Side-chain changes in a minibinder against a DUF4864 domain

The target is a DUF4864 domain-containing protein from Alphaproteobacteria, and the sequence used may be just one domain of it. Every complex described here is a model, and every binding outcome is a prediction drawn from such models.

Target sequence: MRRTLIGLWLLLALGWAGAAARAAEPPDAADSAAIRTVIDSQIAAFRRDDGAAAFAHAAPAIQQMFGTVDQFMAMVRGGYQPVYRPQAYRFGDISLVGDLIVQKVHIVGPDGRAVTAFYTMEKQPDGTWRIAGCALGAPEEQSA

Starting design: MTMEEFYEEMMEELEGEDPELIAEFQEIFEFFKNIFEEAGEGNEIPMRFPMKLMRHRFRKKMAAQ

The starting design is a helical minibinder of 65 residues that meets the target with its second and third helices. From helix 2, Ile28, Phe31, Phe32 and Ile35 cover a nonpolar strand surface formed by the target's Val97, Leu100, Val102, Phe118 and Ala135, while Glu24 and Glu27 hydrogen-bond to the backbone of the target's Gly98–Asp99 loop. From helix 3, Phe49 sits among the target's Met65, Phe66, Met75 and Tyr80, and Arg57 and Lys61 form salt bridges with its Asp99. Each trial makes one change to the best design so far.

Trial 1. Phenylalanine in place of Ile28, in helix 2 of the binder, ranks far worse. The isoleucine rests against the target's Val97 and Leu100, but with phenylalanine the calculation finds no reliable binding arrangement. The rigid ring may be too bulky here, though there are no dependable contacts to confirm this.

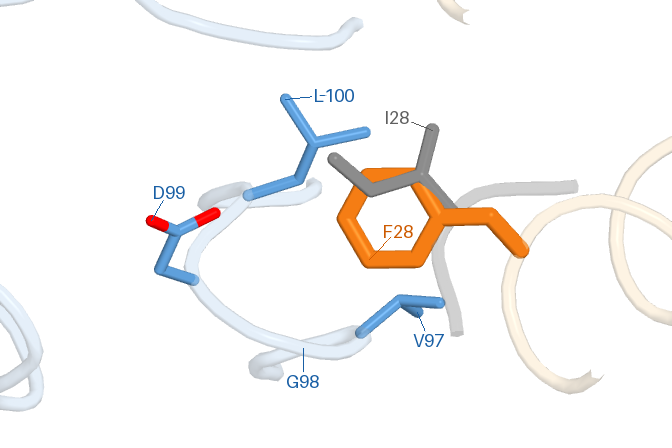
Phenylalanine in place of Ile28 near the target's Val97 and Leu100, with the old side chain gray, the new one orange and target residues blue. Each close-up shows one of several predicted models, with close polar atoms joined by dashes; a bond that most other predictions lack is treated as absent in the text.

Trial 2. Glutamine in place of Glu27, also in helix 2, is predicted to be neutral. Both side chains lie against the target's Val97 and hydrogen-bond to the backbone of Gly98, so the negative charge appears dispensable. The design keeps Glu27.

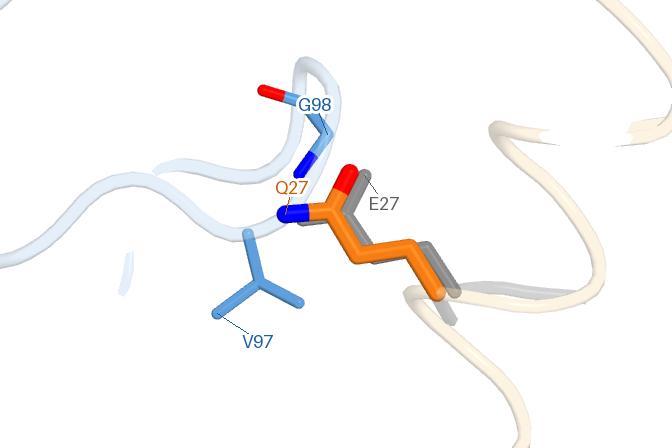
Glutamine in place of Glu27, with the target's Val97 and Gly98.

Trial 3. With valine in place of Lys61, in helix 3, predicted affinity decreases. Valine cannot replace the salt bridge to the target's Asp99 and makes no lasting contact. The binder repositions, Arg57 leaving the target's Leu100 and Phe49 reaching Gly133, which suggests that the charge pair helps hold this end in place.

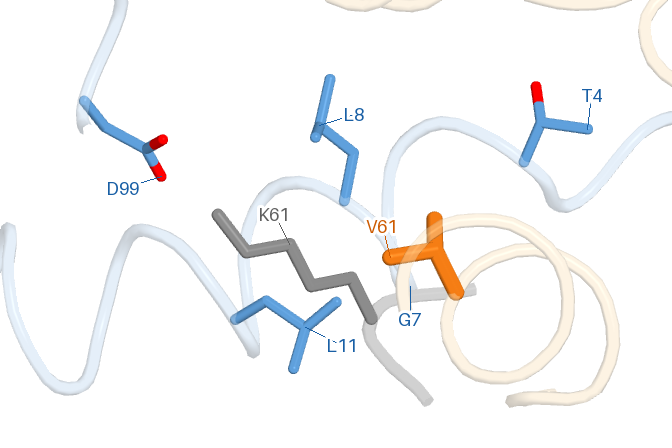
Valine in place of Lys61, with target residues including Asp99.

Trial 4. Methionine in place of Ile28 ranks lower. It still touches the target's Leu100 but loses Val97, and the binder moves, separating its Phe49 from the target's Met75. Taken with the phenylalanine result, this suggests that the site prefers isoleucine's compact, branched shape.

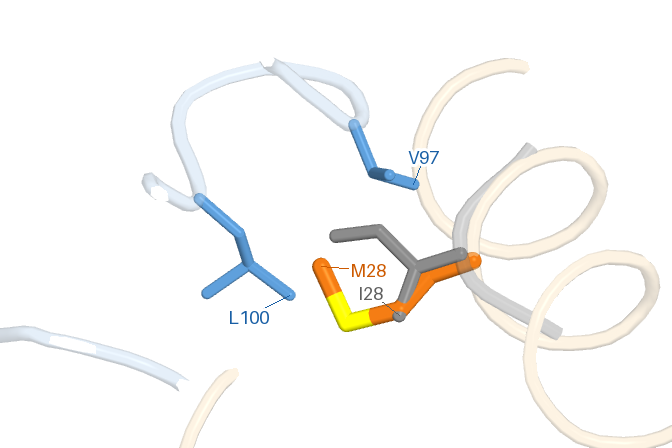
Methionine in place of Ile28, beside the target's Val97 and Leu100.

Trial 5. Methionine in place of Lys52, in helix 3, is favored by the calculation. Old and new side chains both lie against the target's Met65. The gain may come from removing a charge beside a nonpolar residue, since the contact partner is unchanged. The design with Met52 becomes the best design so far.

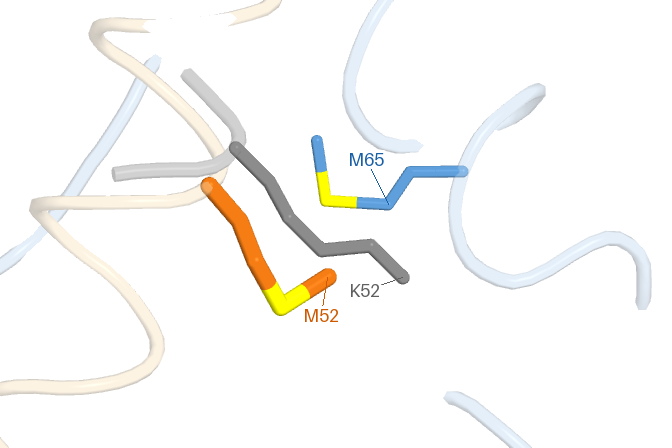
Methionine in place of Lys52, next to the target's Met65.

Trial 6. Isoleucine in place of Glu38, in helix 2, is predicted to be strongly deleterious. Glutamate only grazes the target's Ala138, whereas isoleucine settles against it. Elsewhere, the binder's Ile35 gains Ala135, its Glu27 loses Val97, and its Leu53 trades Ile62 and Met65 for Thr120. These exchanges do not clearly explain so large a loss.

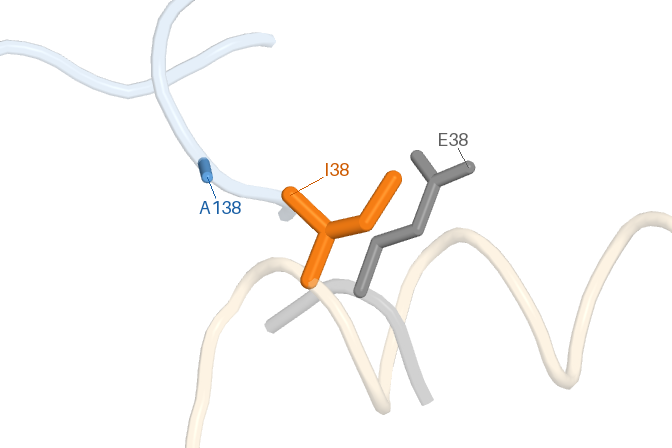
Isoleucine in place of Glu38, with the target's Ala138.

Trial 7. Tyrosine in place of Ile35, in helix 2, ranks far lower. It retains isoleucine's contact with the target's Phe118 and adds hydrogen bonds to Lys104, Glu140 and the backbone of Ala138. Nearby binder residues gain contacts too, but Glu27 comes away from the target's Val97 and His56 from Ala61. Accommodating the larger ring may disturb the wider fit more than the new bonds repay.

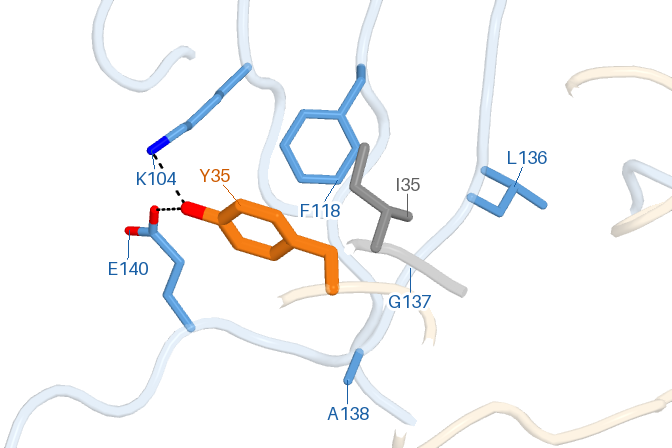
Tyrosine in place of Ile35, with target residues including Lys104, Phe118, Ala138 and Glu140.

Trial 8. Lysine in place of Arg57, in helix 3, ranks about the same. It preserves the salt bridge to the target's Asp99 and the contact with Leu100, so either long, positive side chain seems to serve. The binder's Ile35 gains Ala135 and its Leu53 loses Ile62 and Met65, with no evident net effect. Arg57 stays.

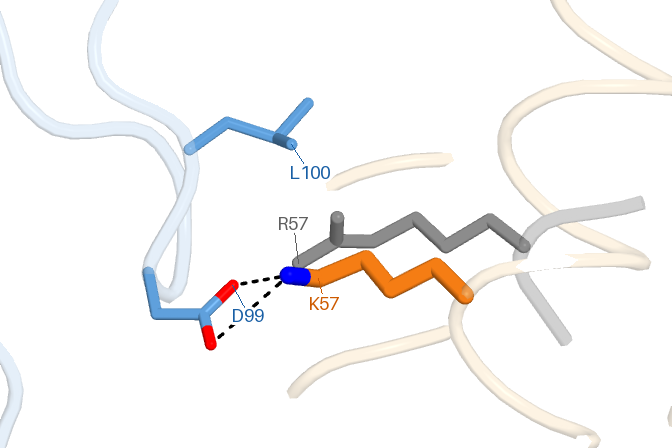
Lysine in place of Arg57, with the target's Asp99 and Leu100.

Trial 9. Alanine in place of Glu20, in helix 2, leaves predicted affinity essentially unchanged. Neither residue makes a persistent contact with the target, which fits a position outside the interface. The change is not kept.

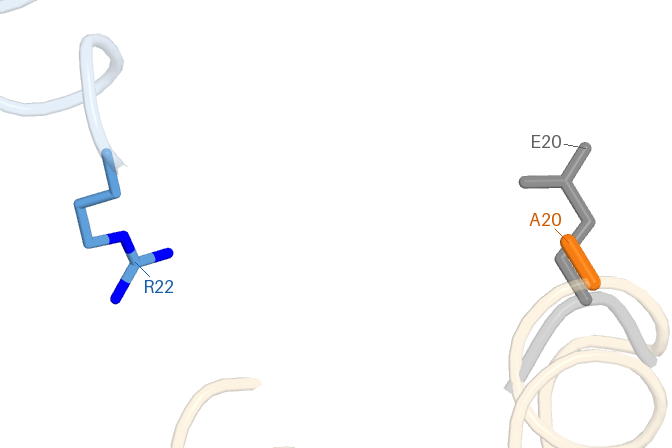
Alanine in place of Glu20, shown with the target's Arg22.

Trial 10. Tryptophan in place of Glu27 is disfavored by the calculation. It keeps the contact with the target's Val97 but lacks the hydrogen bond to Gly98. The binder's Leu53 again swaps Ile62 and Met65 for Thr120, while Ile35 gains Ala135 and Arg57 bonds to the Asp99 backbone. The bulky double ring may fit poorly beside the target's loop.

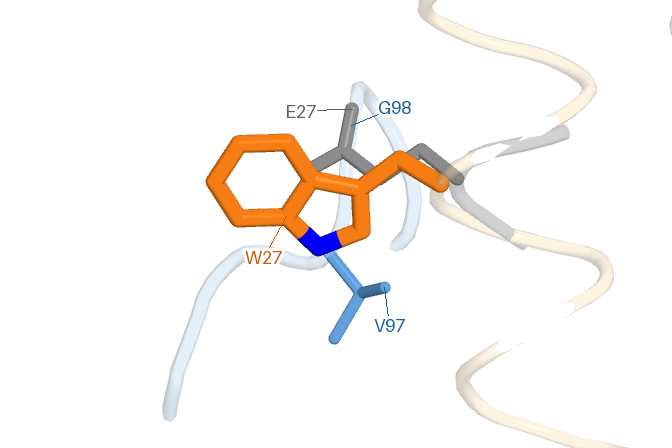
Tryptophan in place of Glu27, beside the target's Val97 and Gly98.

Trial 11. Leucine in place of Phe49, in helix 3, increases predicted affinity. Like the phenylalanine it replaces, it nestles among the target's Phe66, Met75 and Tyr80. A smaller nonpolar side chain may fit this pocket with less crowding. Leu49 joins Met52 in the best design so far.

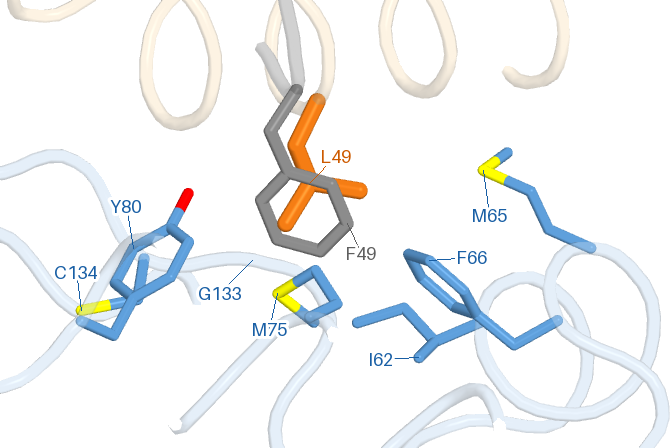
Leucine in place of Phe49, with target residues including Phe66, Met75 and Tyr80.

Trial 12. With tryptophan in place of Asp18, in a binder loop, the design ranks much worse. Neither residue holds a contact with the target, yet the binder sits differently and its Ala39 parts from the target's Gly137. The effect is presumably indirect, perhaps through the loop's shape or the start of helix 2.

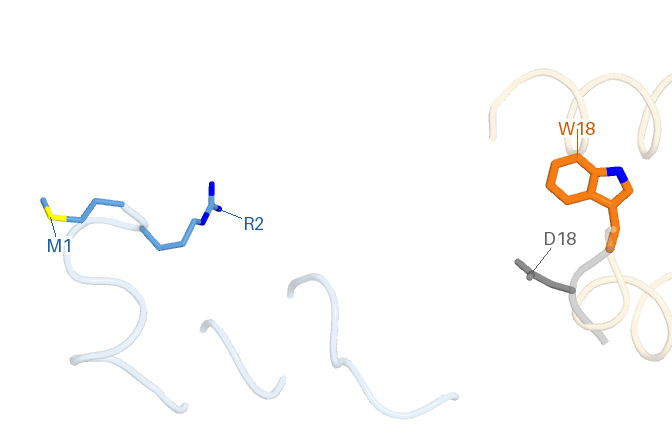
Tryptophan in place of Asp18, shown with the target's Met1 and Arg2.

Trial 13. Histidine in place of Met52 is predicted to be neutral. It keeps the contact with the target's Met65 and adds a hydrogen bond to the backbone of Ala61, while the binder's Leu53 moves from Ile62 and Met65 to Thr120. Histidine is polar but usually uncharged, which fits the idea that lysine's charge is the drawback here. Met52 is retained.

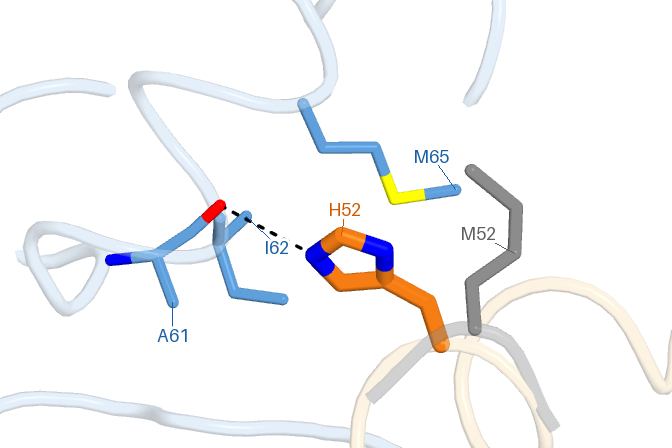
Histidine in place of Met52, with the target's Ala61, Ile62 and Met65.

Trial 14. Valine in place of Phe32, in helix 2, lowers predicted affinity. In the best design so far, the ring reaches the target's Leu100 and Ala135. Valine maintains neither contact and is probably too short to span the gap.

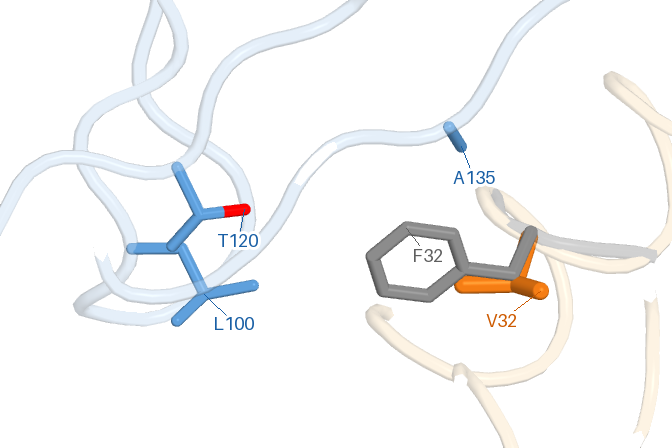
Valine in place of Phe32, with the target's Leu100, Thr120 and Ala135.

Trial 15. Threonine in place of Pro50, in helix 3, is predicted to be strongly beneficial. Proline only brushes the target's Tyr80 and Ala135, and threonine is similarly light against Cys134 and Ala135. The new contacts arise elsewhere: the binder's Phe36 meets Ala135, and its Ile45 meets Met75 and Gly78. Proline lacks the backbone NH used in helical hydrogen bonding, so replacing it may let helix 3 seat better. Thr50 is carried forward with Leu49 and Met52.

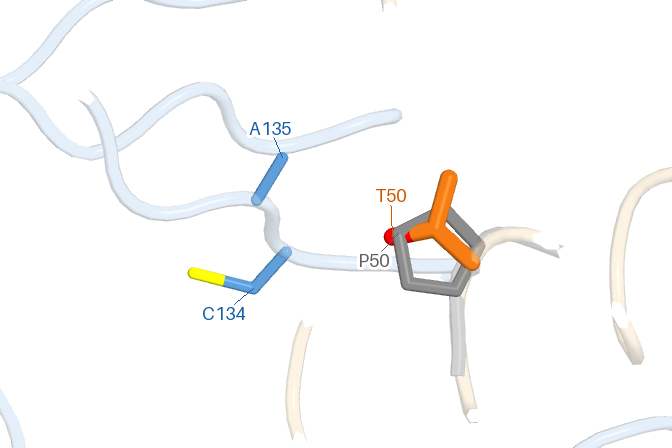
Threonine in place of Pro50 near the target's Cys134 and Ala135, with the old binder laid onto the new pose.

Trial 16. Methionine in place of Phe32 makes no appreciable difference to the ranking. Firm contact with the target's Leu100 and Ala135 gives way to light contact with these residues and Thr120. Set beside valine, this suggests that reach matters more than an aromatic ring. Phe32 remains.

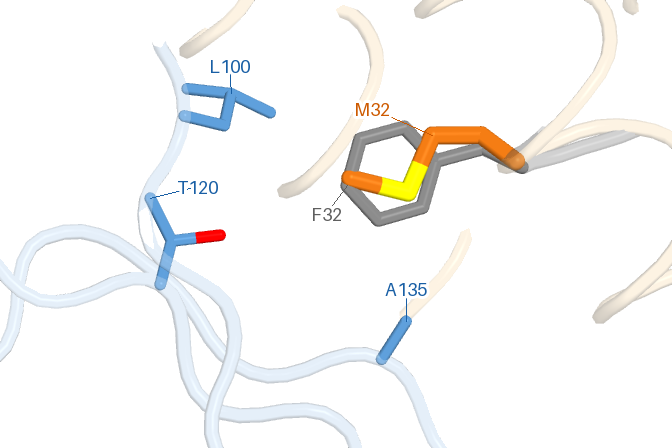
Methionine in place of Phe32, near the target's Leu100, Thr120 and Ala135.

Trial 17. Tyrosine in place of Glu27 is neither favored nor disfavored. By now the glutamate touches the target's Val97 without bonding to Gly98; tyrosine lies against both, while the binder's Asn43 loses its hydrogen bond to the Leu136 backbone. Tyrosine may be tolerated because it is smaller than tryptophan, or because there is no longer a Gly98 bond to lose. Glu27 is kept.

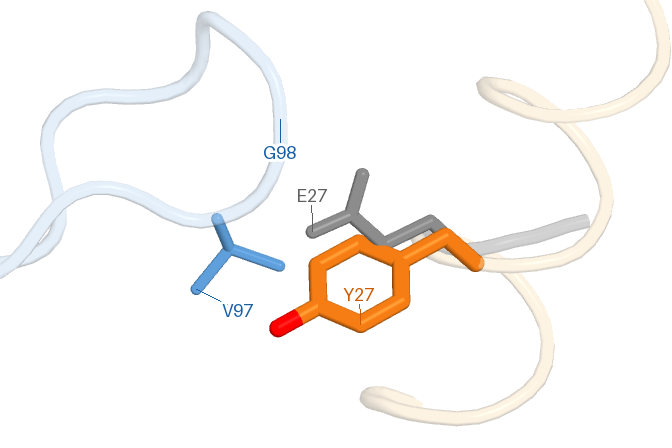
Tyrosine in place of Glu27, with the target's Val97 and Gly98.

Trial 18. Asparagine in place of Gln26, in helix 2, ranks level with the best design so far. Neither amide engages the target consistently. The binder's Asn43 again loses its bond to the target's Leu136, suggesting that this bond contributes little. The change is set aside.

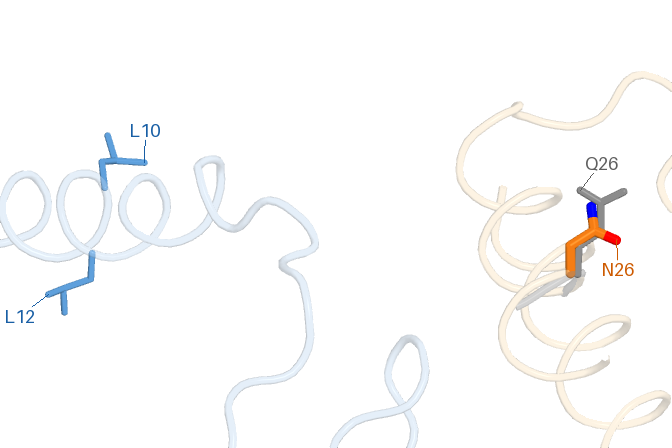
Asparagine in place of Gln26, shown with the target's Leu10 and Leu12.

Trial 19. Lysine in place of Arg57, now alongside Leu49 and Thr50, is again predicted to be neutral. The salt bridge to the target's Asp99 and the contact with Leu100 both persist, supporting the view that the two basic residues are interchangeable here. The design keeps Arg57.

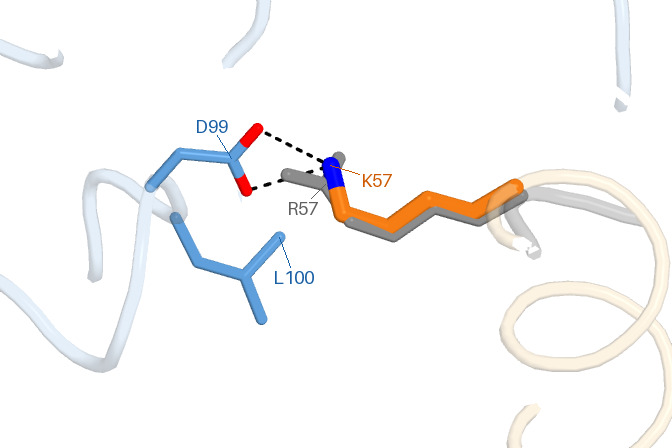
Lysine in place of Arg57, beside the target's Asp99 and Leu100.

The best design overall comes from trial 15 and carries leucine in place of Phe49, threonine in place of Pro50 and methionine in place of Lys52. It ranks far better than the start, and its interface is predicted with confidence.

Final design: MTMEEFYEEMMEELEGEDPELIAEFQEIFEFFKNIFEEAGEGNEIPMRLTMMLMRHRFRKKMAAQ

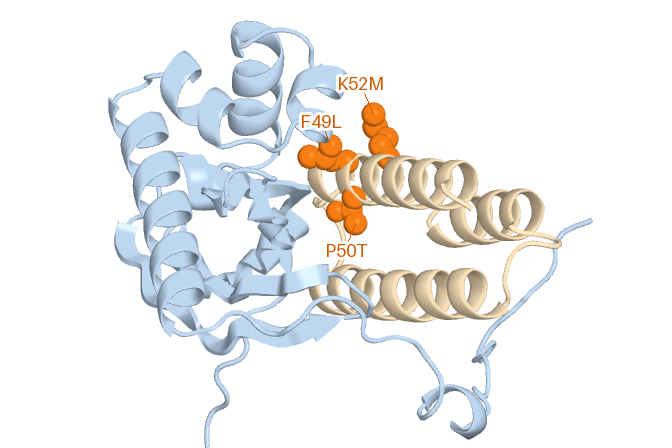
The whole final complex, with the target pale blue, the binder pale orange and the side chains that differ from the start as orange spheres.

Against the target's strands, the predictions favor a closely fitted nonpolar face on binder helix 2: isoleucine at 28 and 35, and a long side chain such as phenylalanine or methionine at 32. Phe31 shares this face but is untested. On helix 3, they favor leucine at 49 in the pocket of the target's Phe66, Met75 and Tyr80, threonine over proline at 50, and methionine or histidine at 52 beside the target's Met65. They also support positive charge facing the target's Asp99, with arginine or lysine at 57 and lysine at 61.

Binder positions 20 and 26 tolerate the changes tried, and 27 accepts glutamine or tyrosine but not tryptophan. The predictions argue against aromatic bulk at 28 or 35, methionine at 28, a short side chain at 32 and losing the charge at 61. They also disfavor large nonpolar replacements for the acidic residues at 18 and 38, even though those residues have little or no contact with the target.